# Designing a minibinder against a bacterial VOC domain-containing protein

The target is a VOC domain-containing protein from bacteria.

Target sequence: MTNINSIEVRLGVTDIFRSVDFYSETLGFRLTTLWPSASPQFAILSRDSTRLQLSKSDSDIHSDQSPMCTLWIDVVNVSESYNTIKDKTSIEWGPEVYSYGRREFAFRDPDGYLVILSETTDDPPTCDGL

Starting binder sequence: GMTLKELFEEAAELLFEMGEEGVFGEMSDESIVEFFQEQARLIAVLSGEVELSDEEEEELEEEQRNIIRYLRIFQRNFRAEEEEAAQ

Folding the sequences together gives this model.
Amino acid sequence: MTNINSIEVRLGVTDIFRSVDFYSETLGFRLTTLWPSASPQFAILSRDSTRLQLSKSDSDIHSDQSPMCTLWIDVVNVSESYNTIKDKTSIEWGPEVYSYGRREFAFRDPDGYLVILSETTDDPPTCDGL
Amino acid sequence: GMTLKELFEEAAELLFEMGEEGVFGEMSDESIVEFFQEQARLIAVLSGEVELSDEEEEELEEEQRNIIRYLRIFQRNFRAEEEEAAQ
């Protein structure tokens, strides 16, 4: 029986370099693969044990109205992440503690993908964030 | 925008700076060779050995901009890792 070691997402994006800059600035990812370097069609970003893949899309696939997928990212300290990120991009909602026992906030990437940062907490649920 | 010659010169200045910083020790041999091959193509165009249409020249300029942007990202990552290691 073969184990599953990991799963990764590959996002279709309209501008590879714009997305690399965004995830580097907001989430501390580092570009580890860019192919081809002269006319990029594919990139891999890495942080810790996590990889995020990007593929060049020829069509506009982003929409604030209809994101195709959500990145739900488990982090150690949502409040610390929030304090870093809130000055770099608009926060869609949160941070709040939700009734299912997690502190979360969300923002959108340049193509409209919703990114949620989440941590488990024993704190009581809140209506107005921090 | 910048001419092909200006873009070539910008890449040359960046490469010199990266070499002084030791950045290339973090790049694969294949990446370095690929970059050299692309610059050799630019030299053939700038020397007049290869003639390009306006469209081909514009494409080559865009490719050179992408290469410069990639190199600057690589340099930025190297500097950030050096700063973290020093803490």

Plausible as they may look, the structures and binding effects described here are all computed, and none has been measured.

1. What does E63L+N66G do to the starting design, our first incumbent? Both positions are in the binder's third helix: E63 rests against target A38, while N66 touches target F17 and P40 and hydrogen-bonds to the A38 backbone. The pair is predicted to destabilize the complex and is dropped. The variant has no reliably modelled binding position. Glycine removes a hydrogen-bonding side chain and tends to weaken helices, but either replacement could be responsible.

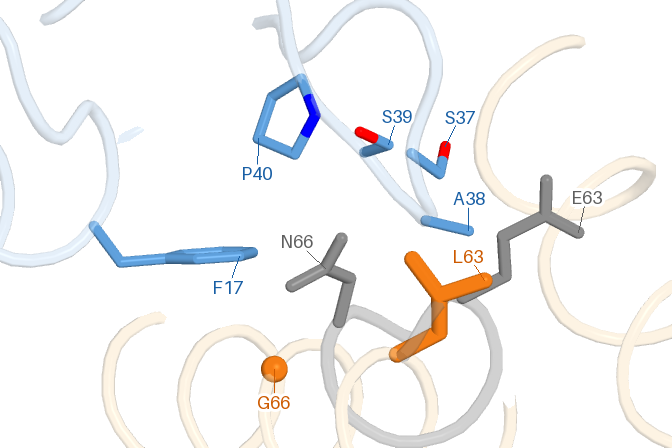
Binder replacements E63L+N66G, with old side chains in gray and new in orange, beside target F17, S37, A38, S39 and P40 in blue. Only one of the repeated predictions is pictured each time, with dashes for its possible hydrogen bonds; the text goes by what most predictions agree on, which may be fewer bonds.

2. How does F74M fare, at a third-helix position with no steady contact with the target? Predicted affinity increases, and this variant becomes the incumbent. Methionine makes no lasting contact either, so the contacts do not explain the gain. It may alter packing within the binder.

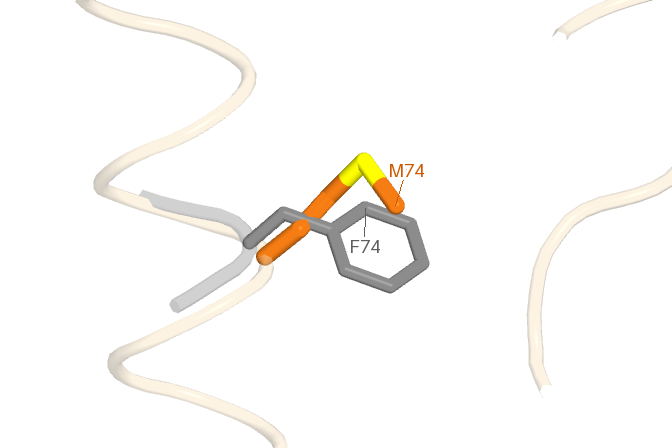
Binder replacement F74M, with no target residue near enough to draw.

3. What happens with Y70R, which exchanges a third-helix tyrosine lying against target L31, L34 and S37? It is computed to be strongly unfavorable, and the incumbent stays. No dependable bound arrangement emerges. The two leucines offer a nonpolar surface, which probably suits an aromatic ring much better than a flexible, charged side chain.

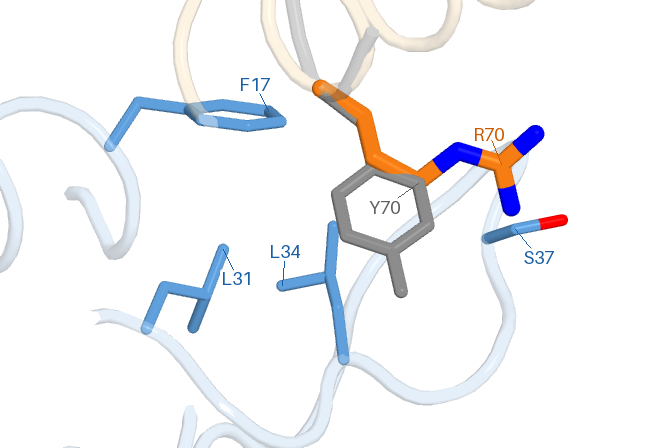
Binder replacement Y70R with target F17, L31, L34 and S37.

4. Does one extra methylene matter in N77Q? Farther along the third helix, binder N77 touches target R30 and hydrogen-bonds to the backbone of target L31. The replacement is predicted to stabilize the complex and joins F74M in the incumbent. Glutamine keeps both interactions, adds packing against L31, and hydrogen-bonds to R30 through its own backbone. Target R30 also switches its salt bridge from binder E84 to E81, while binder E34 loses a hydrogen bond to the target S37 backbone. The longer reach plausibly lets the amide sit more comfortably against this target strand.

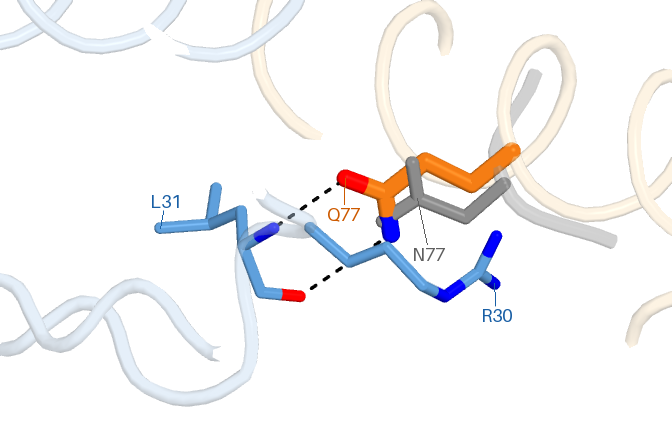
Binder replacement N77Q with target R30 and L31.

5. What comes of shortening two third-helix glutamates with E63D+E81D? Binder E63 touches target A38, and E81 lies against target R30 in a salt bridge. Predicted affinity decreases sharply, so neither replacement is kept. The binder can no longer be placed on the target with confidence. Both charges are preserved, which points to aspartate's shorter reach or weaker helix preference, though the two positions cannot be separated here.

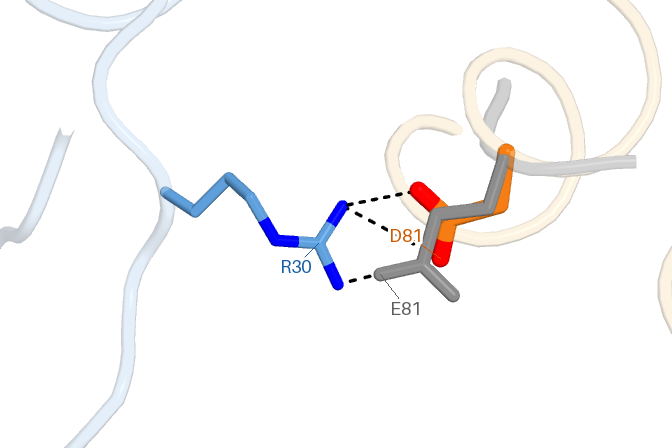
Binder replacement E81D with target R30.

6. How does the complex respond to E81W, which puts a large aromatic group in place of the glutamate paired with target R30? Predicted affinity is essentially unchanged, and the incumbent keeps E81. Tryptophan finds no consistent partner on the target. The salt bridge therefore appears dispensable, perhaps because water competes well for charges at the edge of an interface.

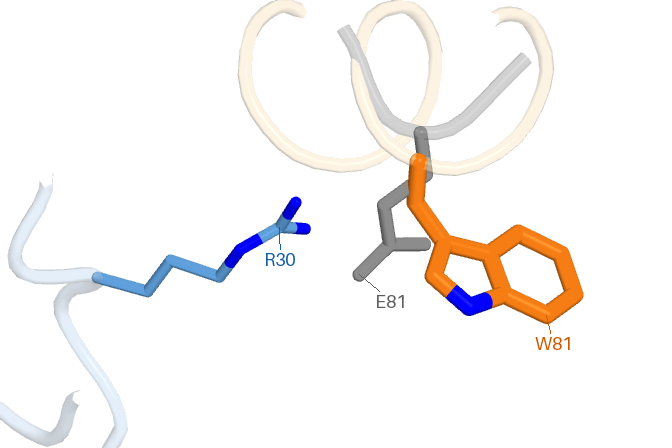
Binder replacement E81W with target R30.

7. What about Q77F, replacing the glutamine that packs against and hydrogen-bonds to target R30 and L31? This is predicted to destabilize the complex greatly, and Q77 stays. Phenylalanine still touches both residues and also reaches target S24, but the hydrogen bonds are gone. A likely cost is that the ring covers a polar backbone group at L31 without offering it a partner.

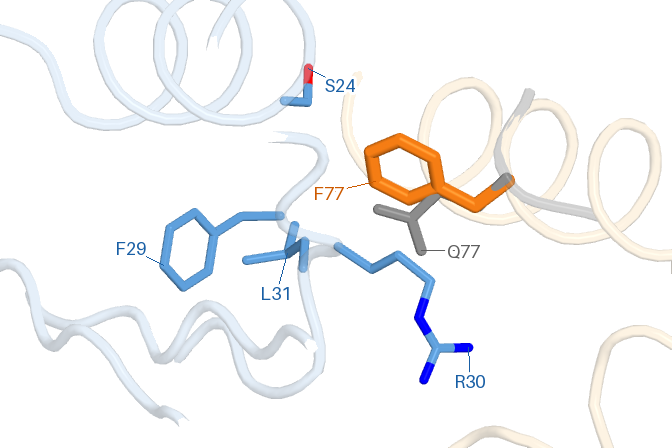
Binder replacement Q77F with target S24, F29, R30 and L31.

8. What is the effect of E63M, which removes the charge from the side chain resting on target A38? It is computed to be about neutral, leaving the incumbent in place. Methionine keeps the A38 contact. Alanine's side chain is only a methyl group, so this contact probably depends little on glutamate's charge.

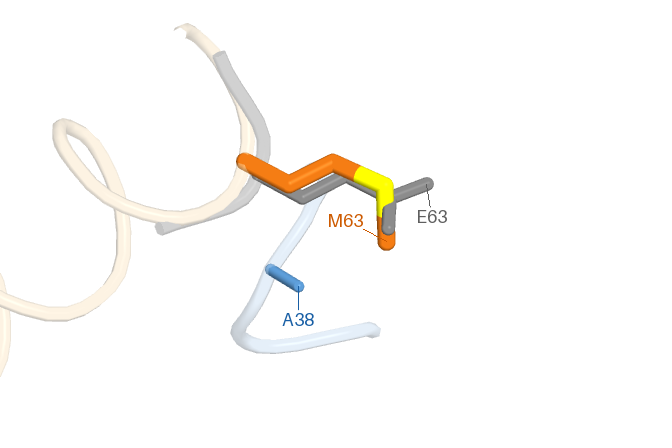
Binder replacement E63M with target A38.

9. And what does E63L do alone, at that same contact with target A38? Predicted affinity decreases, and the variant is set aside. Leucine still touches A38, but binder N66 loses its packing against target A38 and P40. Binder R69 moves its salt bridge from target D21 to D15, and binder I73 picks up target V20. Since methionine is tolerated, leucine's branched shape is a likelier cause than its lack of charge.

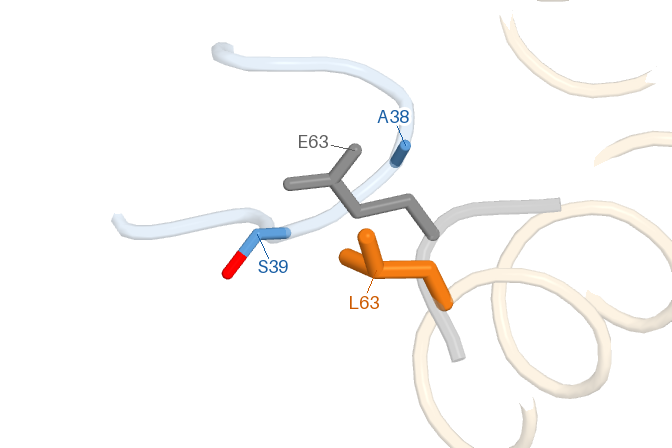
Binder replacement E63L with target A38 and S39.

10. How does Y70I perform, offering an aliphatic side chain where tyrosine meets target L31, L34 and S37? The replacement is computed to be highly unfavorable and is discarded. As with arginine, no trustworthy binding geometry results. Being nonpolar is apparently not enough: short, beta-branched isoleucine probably cannot cover the surface that the ring spans.

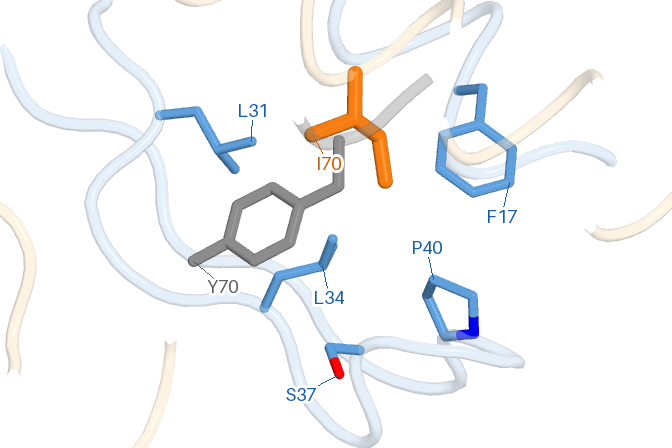
Binder replacement Y70I with target F17, L31, L34, S37 and P40.

11. Does D29P make a difference, early in the binder's second helix, where aspartate has no regular target contact? The predicted stability of the complex stays about the same, so the incumbent is retained. Proline makes no steady contact either, although binder E34 gains packing against target P36 and S37 and a hydrogen bond to the S37 backbone. Proline is often tolerated near the start of a helix, which may explain the lack of a penalty. The added contacts bring no evident benefit.

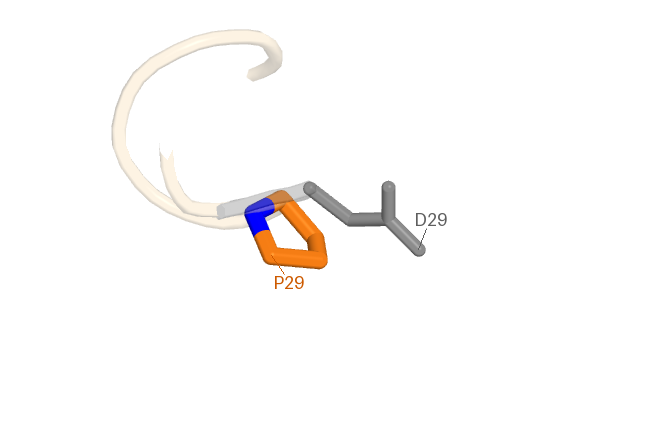
Binder replacement D29P, with the old binder overlaid on the new pose and no target residue near enough to draw.

12. What results from F35I+Y70F? Binder F35, in the second helix, only grazes target S37, while Y70 sits against target L31, L34 and S37. Together the replacements are predicted to stabilize the complex substantially, and both enter the incumbent. Each new side chain keeps its predecessor's contacts. Elsewhere, binder E30 and E34 now meet target W35, E34 also meets target P36, and binder R76 loses its salt bridge to target D21. Removing the tyrosine hydroxyl may suit the leucine surface, and the smaller I35 may let the second helix settle closer. Neither is tested alone, so the credit belongs to the pair.

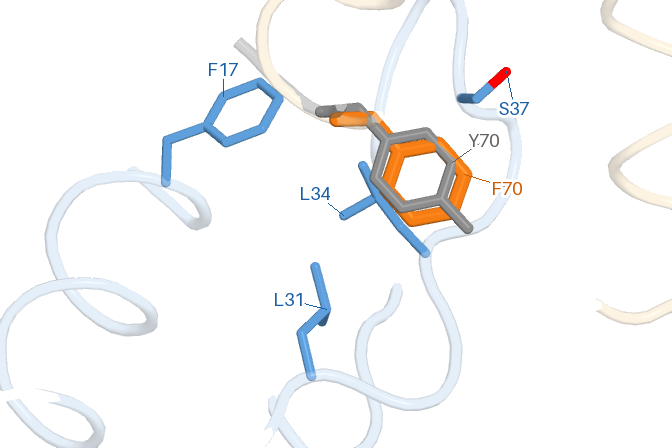
Binder replacement Y70F with target F17, L31, L34 and S37.

13. What does N66D change by turning an amide into an acid of similar size? Binder N66 touches target F17, A38 and P40 and hydrogen-bonds to the A38 backbone. Predicted affinity decreases steeply, and asparagine stays. Aspartate keeps F17 and P40 but bonds to the backbone of target S39 instead. Binder E30 and E34 lose target W35, and E34 loses its own bond to the A38 backbone. Charged aspartate cannot donate a side-chain hydrogen bond, which probably forces a different fit against this target loop.

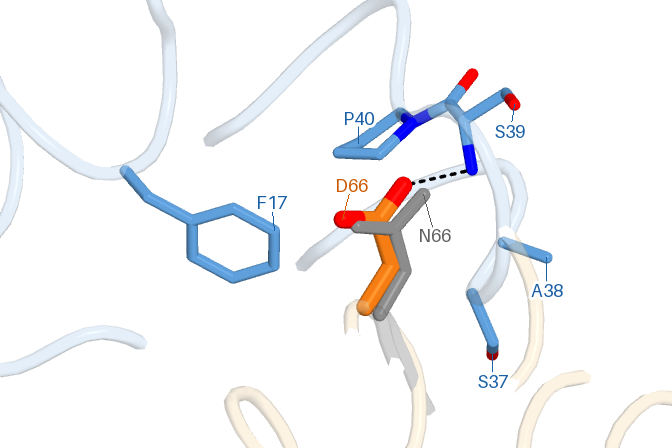
Binder replacement N66D with target F17, S37, A38, S39 and P40.

14. How much does E30A matter, trimming a second-helix glutamate that leans on target W35? The computed effect is negligible, and the incumbent is unchanged. Alanine still touches W35, suggesting that this contact needs only the part of the residue nearest the backbone.

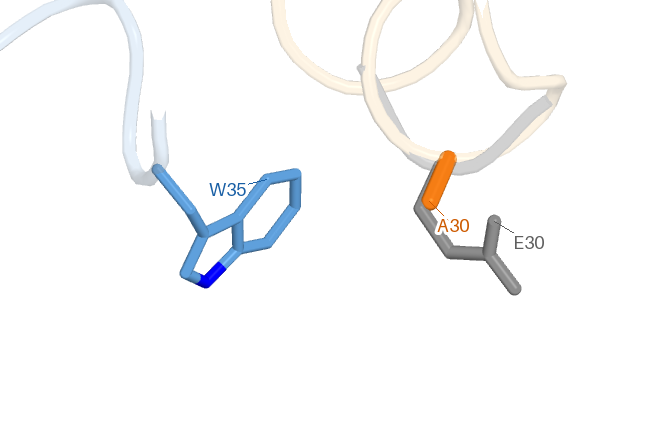
Binder replacement E30A with target W35.

15. Where does E63Q lead, placing an amide where glutamate meets target A38? Predicted affinity holds roughly level, and E63 is retained. Glutamine preserves the contact. Like glutamate and methionine, it begins with two unbranched methylenes, which may be what this position needs.

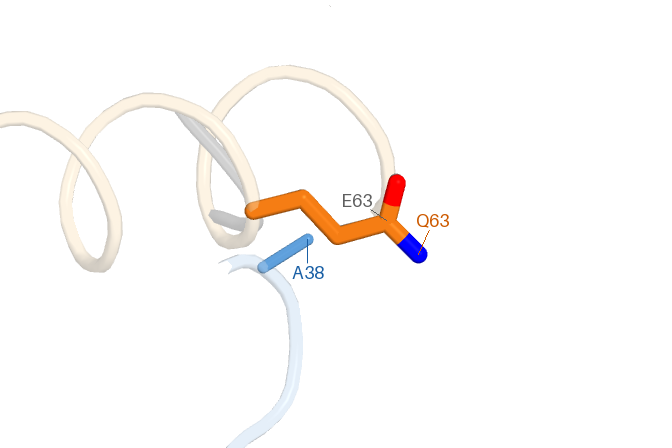
Binder replacement E63Q with target A38.

16. What follows from F24L, in a binder loop position with no persistent target contact? It is computed to be neither favorable nor unfavorable and is not adopted. Leucine also stays clear of the target, and presumably fills the ring's role within the binder well enough.

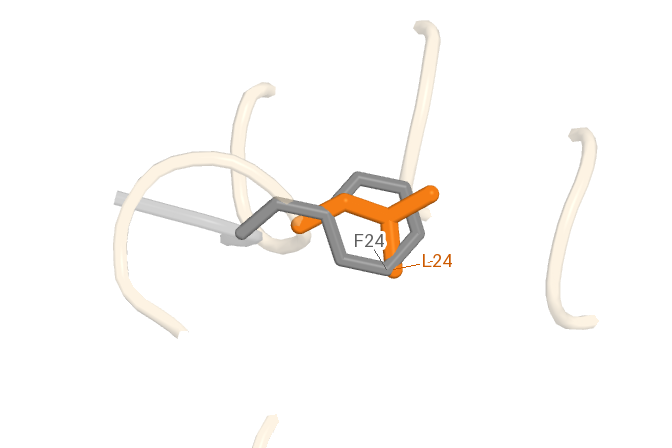
Binder replacement F24L, with no target residue near enough to draw.

17. How does Q77H compare with the incumbent, whose glutamine touches target R30 and L31 and hydrogen-bonds to the L31 backbone? Histidine is predicted to destabilize the complex, so glutamine remains. The ring preserves those interactions and adds a hydrogen bond to target S24, while binder I73 gains target V20. However, binder E30 and E34 lose target W35, and E34 loses its bond to the target A38 backbone. Accommodating a rigid ring may shift the binder at the second helix's expense.

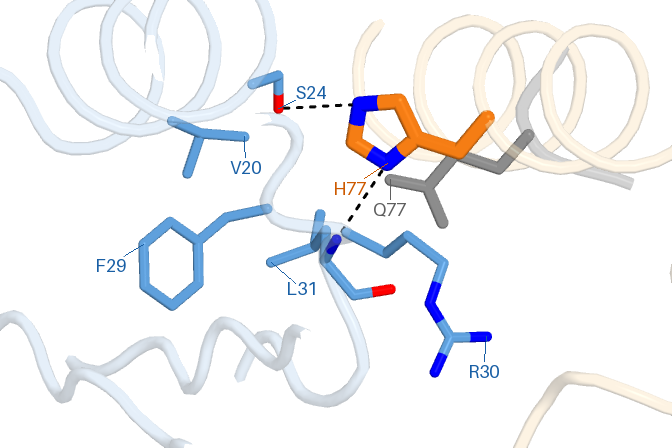
Binder replacement Q77H with target V20, S24, F29, R30 and L31.

18. Does moving a methyl branch matter in I67L, where the third-helix isoleucine touches target S37 and A38? The replacement is computed to be unfavorable and is not kept. Leucine holds only A38. Binder E30 loses target W35, and binder E34 loses both its S37 packing and its bond to the A38 backbone. Isoleucine's shape probably helps seat the target loop against both helices.

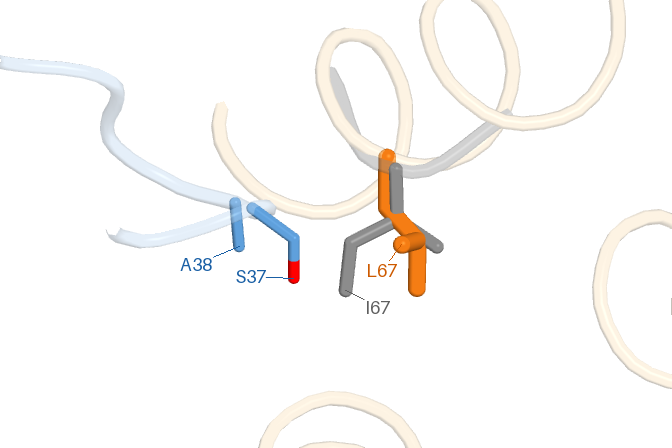
Binder replacement I67L with target S37 and A38.

The best design overall is variant 12, which carries F35I+Y70F+F74M+N77Q and has a much higher predicted affinity than the starting binder.

Final binder sequence: GMTLKELFEEAAELLFEMGEEGVFGEMSDESIVEIFQEQARLIAVLSGEVELSDEEEEELEEEQRNIIRFLRIMQRQFRAEEEEAAQ

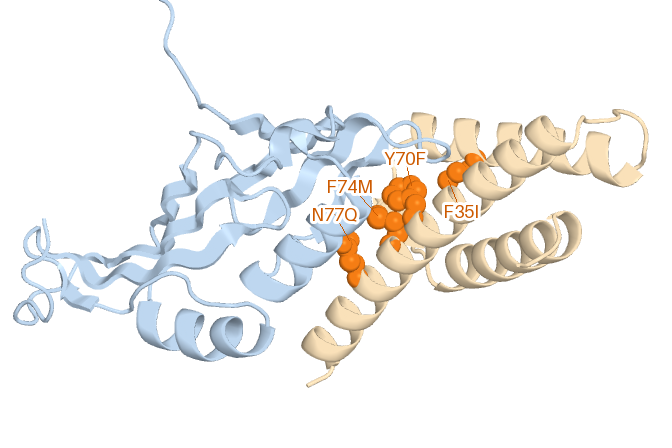
The whole final complex, with the target in pale blue, the binder in pale orange and the side chains that differ from the start as orange spheres.

The predictions favor a binder whose third helix carries most of the interface. At its center, they favor an aromatic ring at position 70 against target L31, L34 and S37, with phenylalanine doing best when accompanied by I35. On either side they favor neutral amides that hydrogen-bond to the target backbone: binder N66 to A38 and binder Q77 to L31. Isoleucine is preferred to leucine at binder position 67, and M74 helps without a steady target contact. In the final model, binder I73 covers target F17 and L31, R69 pairs with target D21, and E34 on the second helix engages target W35 through A38, though none of these three is tested by replacement.

The edges are more forgiving. Binder position 63 accepts glutamate, glutamine or methionine, position 30 accepts alanine, and position 81 can do without its salt bridge. The predictions disfavor arginine or isoleucine at binder position 70, aspartate at 66, phenylalanine or histidine at 77, leucine at 63, and aspartates at 63 and 81 together. Even a conservative replacement that keeps most of its own contacts can lower predicted affinity, often alongside lost contacts between the second helix and the target.